# Side-chain swaps in a nanobody against Smon_1499

The target is the UPF0237 protein Smon_1499, or possibly one domain of it: MKRTIITVVGLDKIGIIAKICNSLAEVDINILDISQSILEGYFNMIMIVDVTKSSIEHIKLQERLDLIGKELDIQIKAQKEEIFQSMHRV

The starting nanobody, numbered sequentially like the target, is: EVQLVESGGGLVQPGGSLRLSCAASGFTSNNFAIGWFRQAPGQEREFVAAILWIGGITDYSDSAEGRFTISRDNAKNTVYLQMNSLKPEDTGVYFCARGRLVGFDFVYDVWGQGTQVTVSS

The two are predicted to dock like this:
Amino acid sequence: MKRTIITVVGLDKIGIIAKICNSLAEVDINILDISQSILEGYFNMIMIVDVTKSSIEHIKLQERLDLIGKELDIQIKAQKEEIFQSMHRV
Amino acid sequence: EVQLVESGGGLVQPGGSLRLSCAASGFTSNNFAIGWFRQAPGQEREFVAAILWIGGITDYSDSAEGRFTISRDNAKNTVYLQMNSLKPEDTGVYFCARGRLVGFDFVYDVWGQGTQVTVSS
């Protein structure tokens, strides 16, 4: 199983989750788990997704997410395991 | 209030094993990571292992990989660090910490009290 972590940060707005989930479904990416919170007015979400059957490559996935981010004025990153680099710092 | 309590430390001979526990309480979401750090006398705290709560995805320091296993029990809200093939260099106080997502980085903002691990003959 090939997994990717999608992290979403920005001001809380209607439809963030729906737009991201729809885009993933269009390219055959299955959502394995979602966790979100509102922290000081900001929307924060982590998604674990299965890209094993993805019809597109990682760079194209990031491009799709960037377009959604631009539309909603939020930031969306697709990260493999590099998200853990911040977890190494005290 | 979020609280973390470590347990399971002790004295063990080289080559032995210990299982540390980090009991967590007070969380309101799953949007966090739990990390294990250790500190030897006179040294700075160093990263050992981390687990992202959502998805259970793990990462290890070079010194821990292959010998230590981090895991979680969702029902007990507890994270474990199974430490095998222990060496004197593993001696130190082991801390668990909660990392909260701030922007795109995890920032450790809650720390346990620490549990002593001593590896000696």

All structures and binding effects described here are predicted by computation, not measured in a laboratory.

## 1. Asn31 to Leu

Predicted affinity after swapping Asn31 to Leu stands above that of the starting design. In the binder's CDR1 loop, Asn31 lies against target Ser35 and Ile46 and hydrogen bonds to the backbone of Asn44. Leucine gives up that bond but touches all three residues, along with Gln36 and Ser37. Broader packing on these strands seems to outweigh the polar contact, and Leu31 is carried forward.

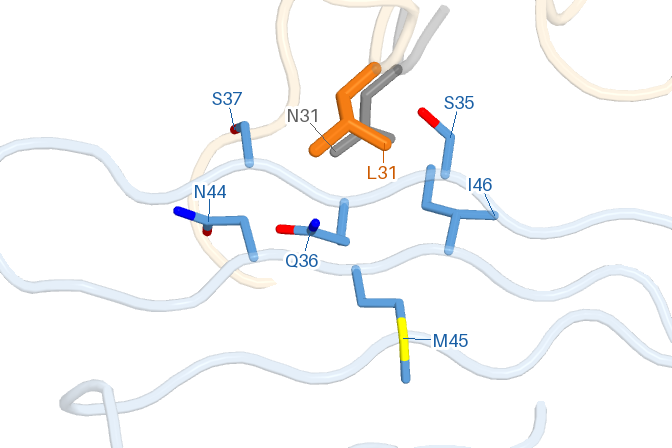
Asn31 to Leu, with the old side chain gray, the new one orange, and target residues including Ser35, Gln36, Asn44 and Ile46 blue. Throughout, dashed lines are the polar contacts of just the one model drawn; some don't hold up in repeat predictions, and the text doesn't count them.

## 2. Ile57 to Trp

After Ile57 to Trp, the binder is expected to show a large loss in affinity relative to the best design so far. This CDR2 isoleucine fits against target Ile5, Ile48 and Phe84. Tryptophan keeps Ile5 and Phe84 but leaves Ile48 for the more polar Arg3, Thr4, Lys80 and Glu81. Binder Ala33 and Phe37 also lose contacts with the target's C-terminal helix, suggesting that the bulky ring disturbs the wider fit.

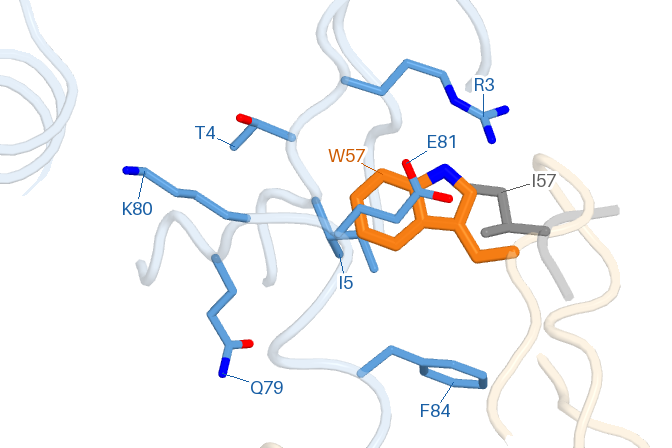
Ile57 to Trp near target Arg3, Ile5, Lys80, Glu81 and Phe84.

## 3. Asp105 to Glu

Introducing Asp105 to Glu is predicted to leave binding essentially intact. At this CDR3 position, either acid touches target Ser86 and forms a salt bridge with Arg89, so the longer side chain appears to do the same job. Asp105 stays.

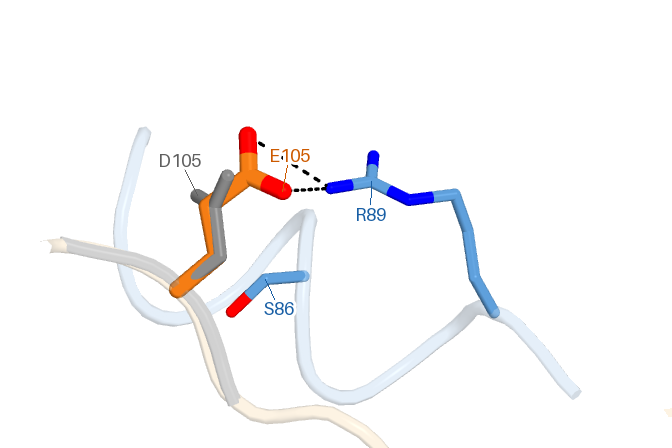
Asp105 to Glu beside target Ser86 and Arg89.

## 4. Phe104 to Asp

Under Phe104 to Asp, the computed affinity moves sharply downward. The CDR3 ring covers target Thr7, Val9, Gln75 and Lys77, a strand surface where even the polar residues offer carbon atoms to pack against. A short, charged aspartate probably cannot replace that cover, although the mutant has no reliable bound model in which to check.

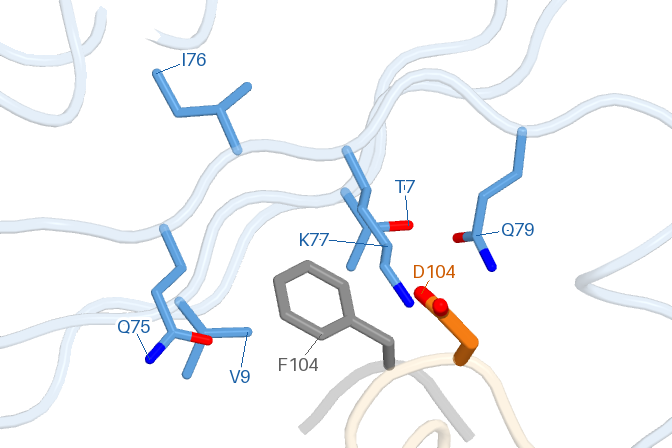
Phe104 to Asp, overlaid on the earlier pose, with target Thr7, Val9, Gln75 and Lys77.

## 5. Ile54 to His, Ile57 to Asp, Leu101 to Tyr

Modelled affinity after Ile54 to His, Ile57 to Asp and Leu101 to Tyr stands far below that of the best design so far. The original CDR2 isoleucines and CDR3 leucine together cover target Ile5, Ile46, Ile48 and Phe84, among others. Burying polar or charged groups on this greasy surface is likely to be costly. The mutant cannot be placed with confidence, and no one swap can be blamed.

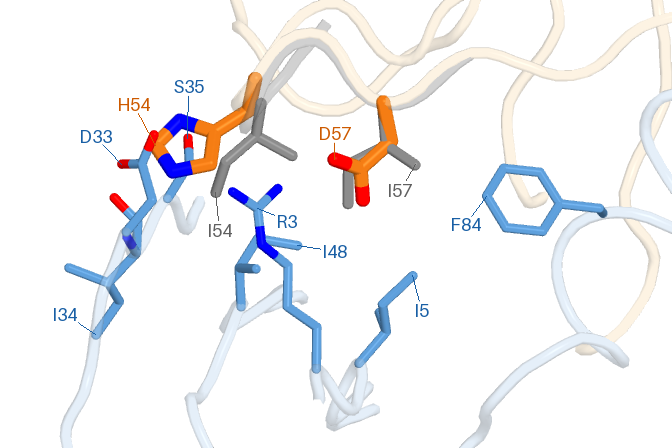
Ile54 to His and Ile57 to Asp, overlaid on the earlier pose, with target Ile5, Asp33, Ile48 and Phe84.

## 6. Gly55 to Ala, Asp105 to Glu, Phe106 to Tyr

After Gly55 to Ala, Asp105 to Glu and Phe106 to Tyr, the binder shows a large predicted loss in affinity. In CDR2, residue 55 switches its backbone hydrogen bond from target Asp33 to Arg3. In CDR3, residue 106 leaves target Ile46 and Ile83 for Phe84, keeping Met87 and changing its backbone partners. Glu105 retains the salt bridge and is neutral alone, so suspicion falls on the other swaps or on the combination.

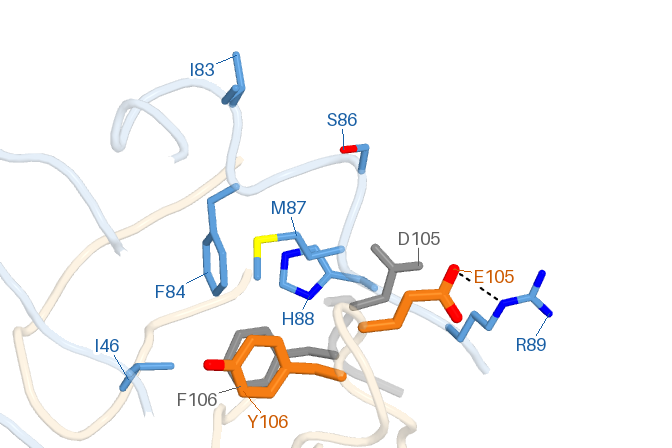
Phe106 to Tyr and Asp105 to Glu near target Ile46, Ile83, Phe84, Met87 and Arg89.

## 7. Phe104 to Tyr

Introducing Phe104 to Tyr is expected to lower binding. Tyrosine still meets target Thr7, Gln75 and Lys77 but loses Val9, while binder Phe106 loses target Ile46. The added hydroxyl may keep the ring from settling onto the nonpolar part of this patch.

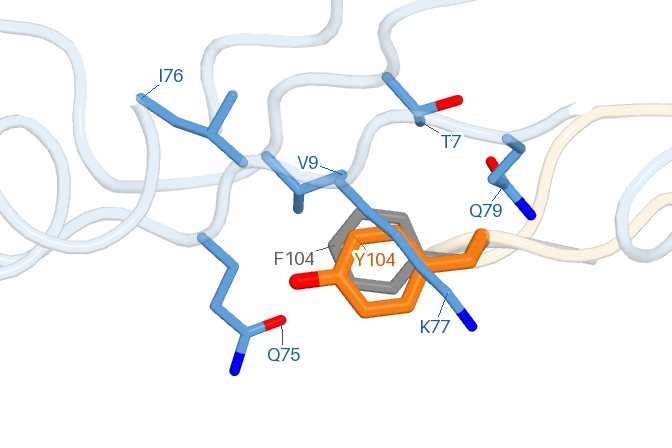
Phe104 to Tyr with target Thr7, Val9, Gln75 and Lys77.

## 8. Ile54 to Val, Phe104 to Trp, Phe106 to Asn

Under Ile54 to Val, Phe104 to Trp and Phe106 to Asn, predicted affinity moves downward. Each position sheds target partners: Val54 keeps only Ser35 and Ile46, Trp104 only Lys77, and Asn106 only Met87. The whole binder also shifts, gaining contact with target His88. Thinner packing is a plausible cause, but the three effects cannot be separated.

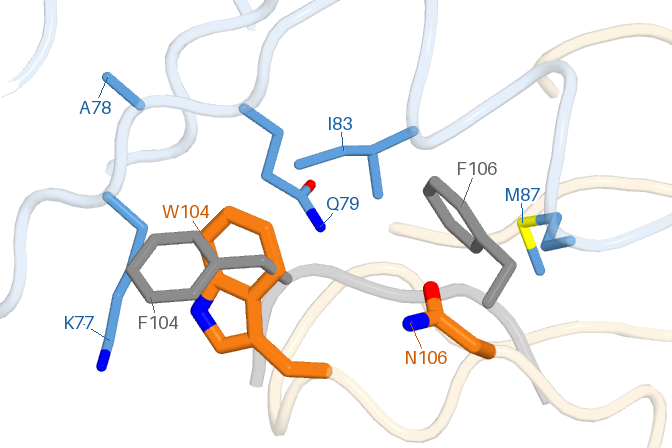
Phe104 to Trp and Phe106 to Asn, with the old binder overlaid on the new pose, near target Lys77, Ile83 and Met87.

## 9. Phe104 to Glu

Computed affinity after Phe104 to Glu stands far below that of the best design so far, and no dependable bound arrangement emerges. Glutamate is longer than aspartate and could in principle pair with target Lys77, yet it too fares badly. The patch around target Val9 seems to need nonpolar cover more than an opposite charge.

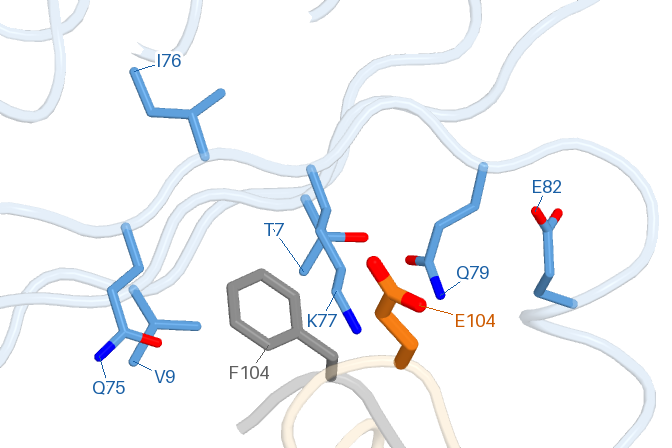
Phe104 to Glu, overlaid on the earlier pose, with target Thr7, Val9, Gln75 and Lys77.

## 10. Leu101 to Ile

After Leu101 to Ile, the binder is predicted to lose affinity. Leucine spans target Thr7 and Ile46, whereas isoleucine reaches only Ile46, and binder Leu52 also parts from target Met87. The two side chains are isomers, so shape is the likely issue: isoleucine branches closer to the backbone.

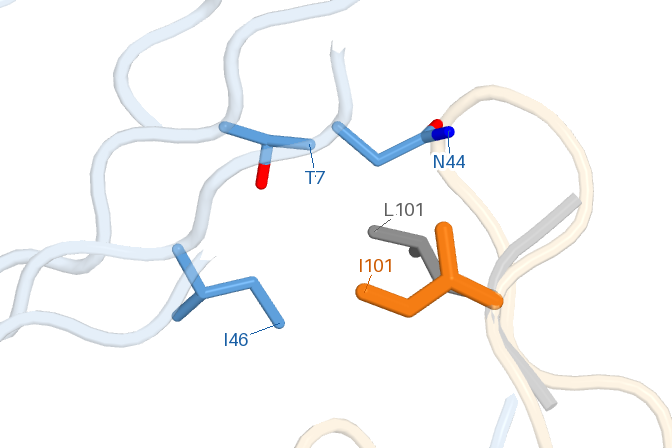
Leu101 to Ile beside target Thr7, Asn44 and Ile46.

## 11. Tyr108 to Pro

Introducing Tyr108 to Pro raises modelled binding. The CDR3 tyrosine rests against target Met87 and Arg89 and hydrogen bonds to the Met87 backbone. Proline loses that bond and sits against Met87 and Val90, while the binder's framework residues Phe37 and Phe47 rearrange their contacts on the helix. A compact nonpolar ring may suit this end of the target, and it may also stiffen the loop. Pro108 joins Leu31 in the best design so far.

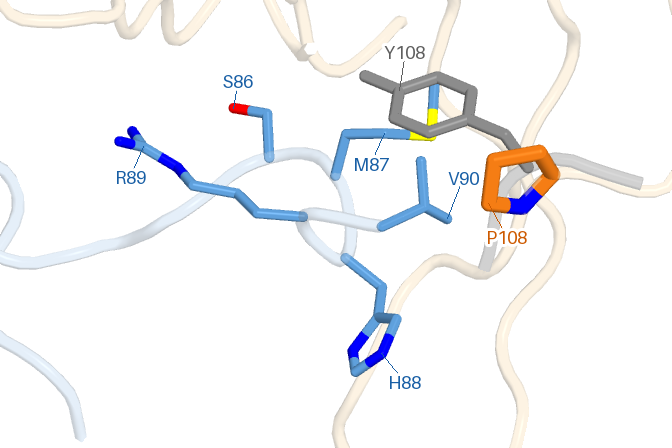
Tyr108 to Pro near target Met87, Arg89 and Val90.

## 12. Asp105 to Glu

Under Asp105 to Glu, now alongside Pro108, predicted affinity hardly moves. In this background Asp105 touches target His88 and has no salt bridge to Arg89. Glutamate adds a hydrogen bond to His88, perhaps worth little more than the bonds to water it replaces. The swap is not kept.

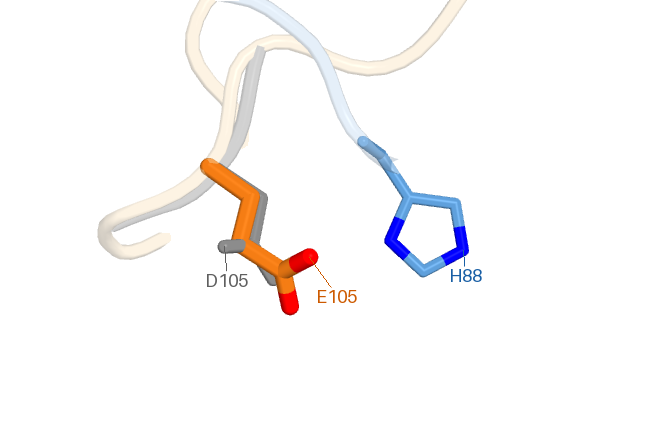
Asp105 to Glu beside target His88.

## 13. Gly99 to Ala

Expected affinity after Gly99 to Ala stands about level with that of the best design so far. This CDR3 glycine only grazes target Met87, and alanine's methyl group makes fuller contact. Other contacts are both gained and lost, with no clear net benefit, so Gly99 stays.

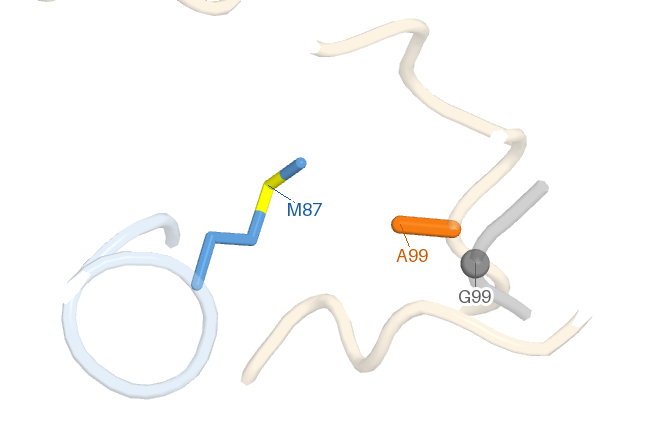
Gly99 to Ala beside target Met87.

## 14. Arg100 to Lys

After Arg100 to Lys, the binder is predicted to roughly match the best design so far in affinity. The CDR3 arginine merely brushes target Leu39, and lysine finds no lasting partner. Keeping the charge at such a peripheral position plausibly changes little, and Arg100 stays.

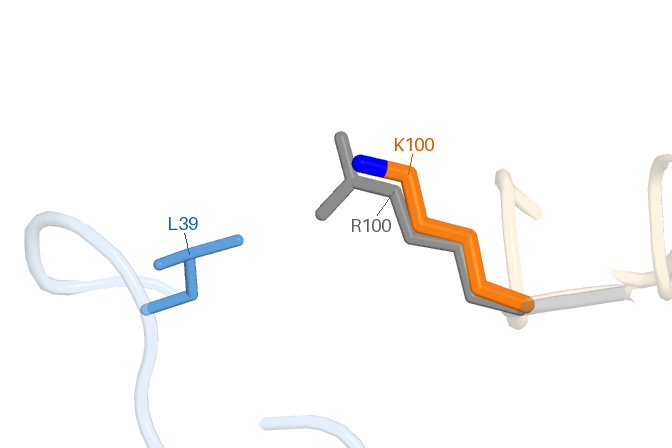
Arg100 to Lys near target Leu39.

## 15. Leu52 to Asp, Ile54 to Leu, Phe106 to Leu

Introducing Leu52 to Asp, Ile54 to Leu and Phe106 to Leu is expected to lower binding greatly. Beforehand, binder Leu52 in CDR2 touches target Phe84, Phe106 touches Ile46 and Phe84, and Ile54 lies across the strands. A charge beside Phe84 and the loss of an aromatic ring could both hurt, but the mutant's placement is too uncertain to say.

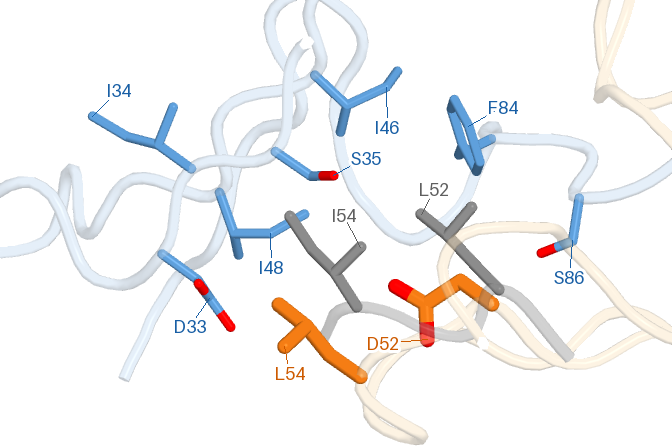
Ile54 to Leu and Leu52 to Asp, overlaid on the earlier pose, with target Asp33, Ile46, Ile48 and Phe84.

## 16. Leu52 to Ile, Gly99 to Ala, Asp105 to Glu

Under Leu52 to Ile, Gly99 to Ala and Asp105 to Glu, computed affinity moves sharply upward. Ile52 keeps target Phe84 and adds Ile5, while Ala99 presses against Met87. Residue 105 leaves target His88, hydrogen bonds to the side chain and backbone of Ser86, and forms a salt bridge with Arg89.

Ala99 and Glu105 are each neutral alone, but Ile52 is not tested alone, so the gain could come from that swap or from cooperation among them. All three are carried forward.

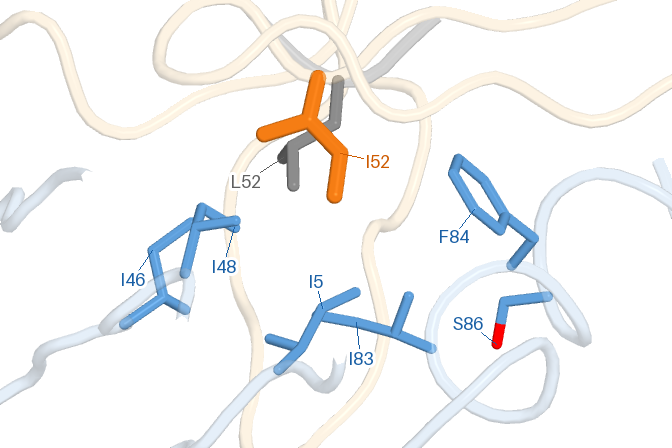
Leu52 to Ile among target Ile5, Ile46, Ile48 and Phe84.

## 17. Asn30 to Arg, Ile52 to Leu, Ile54 to Val

Predicted affinity after Asn30 to Arg, Ile52 to Leu and Ile54 to Val stands below that of the best design so far. In CDR1, residue 30 trades a hydrogen bond to target Ser35 for a salt bridge with Asp33 and a bond to the Ile34 backbone. Val54 loses target Ile46, although Leu52 picks it up, and binder Ile57 loses target Phe84. These mixed changes do not clearly explain the decline.

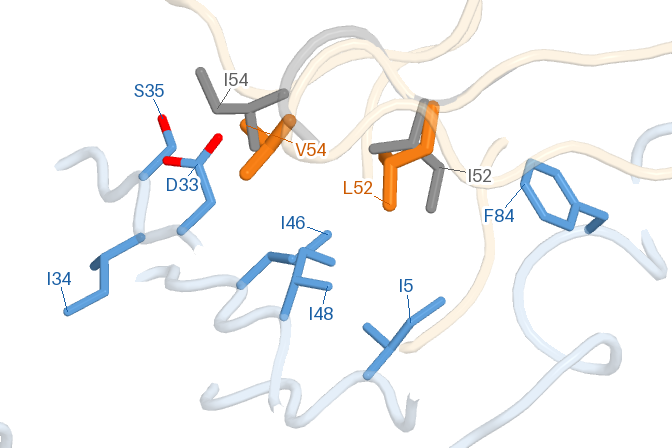
Ile54 to Val and Ile52 to Leu near target Ile5, Asp33, Ser35, Ile46 and Phe84.

## What this target wants from a binder

The best design overall is mutant 16, which carries Leu31, Ile52, Ala99, Glu105 and Pro108. It is predicted to bind far better than the starting nanobody, through a confidently modelled interface.

Its sequence is: EVQLVESGGGLVQPGGSLRLSCAASGFTSNLFAIGWFRQAPGQEREFVAAIIWIGGITDYSDSAEGRFTISRDNAKNTVYLQMNSLKPEDTGVYFCARARLVGFEFVPDVWGQGTQVTVSS

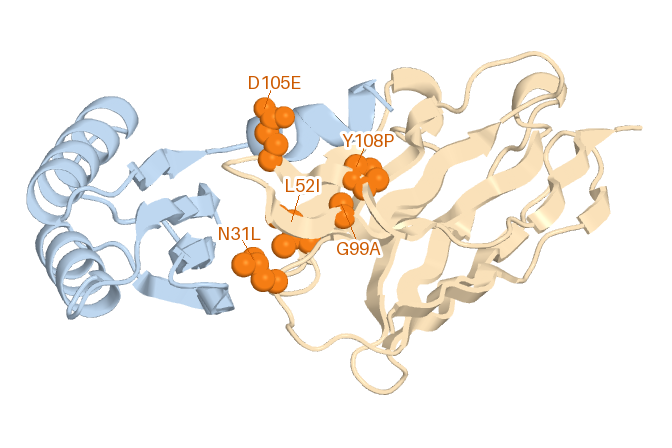
The final complex, with the target pale blue, the binder pale orange, and side chains that differ from the start as orange spheres.

On the target's strands, the predictions favor closely fitted nonpolar side chains. Binder Leu31 and Ile54 cover the area around target Ser35 and Ile46, Ile52 and Ile57 bridge target Ile5 and the helix residue Phe84, and Leu101 reaches target Thr7. At binder position 104, phenylalanine is the best residue tried for the patch around target Val9 and Lys77.

At the target's C-terminal end, they favor surrounding Met87 with the binder's aromatic Phe37, Phe47 and Phe106 and its compact Ala99 and Pro108. Binder Glu105, in company with Ile52 and Ala99, supplies an acid for target Ser86 and Arg89.

The predictions argue against acids at binder position 104, tryptophan at 57, and combinations that put charge into the hydrophobic face of CDR2. Even conservative swaps such as Phe104 to Tyr and Leu101 to Ile cost predicted affinity, so a side chain here needs to match the surface in shape as well as in chemistry.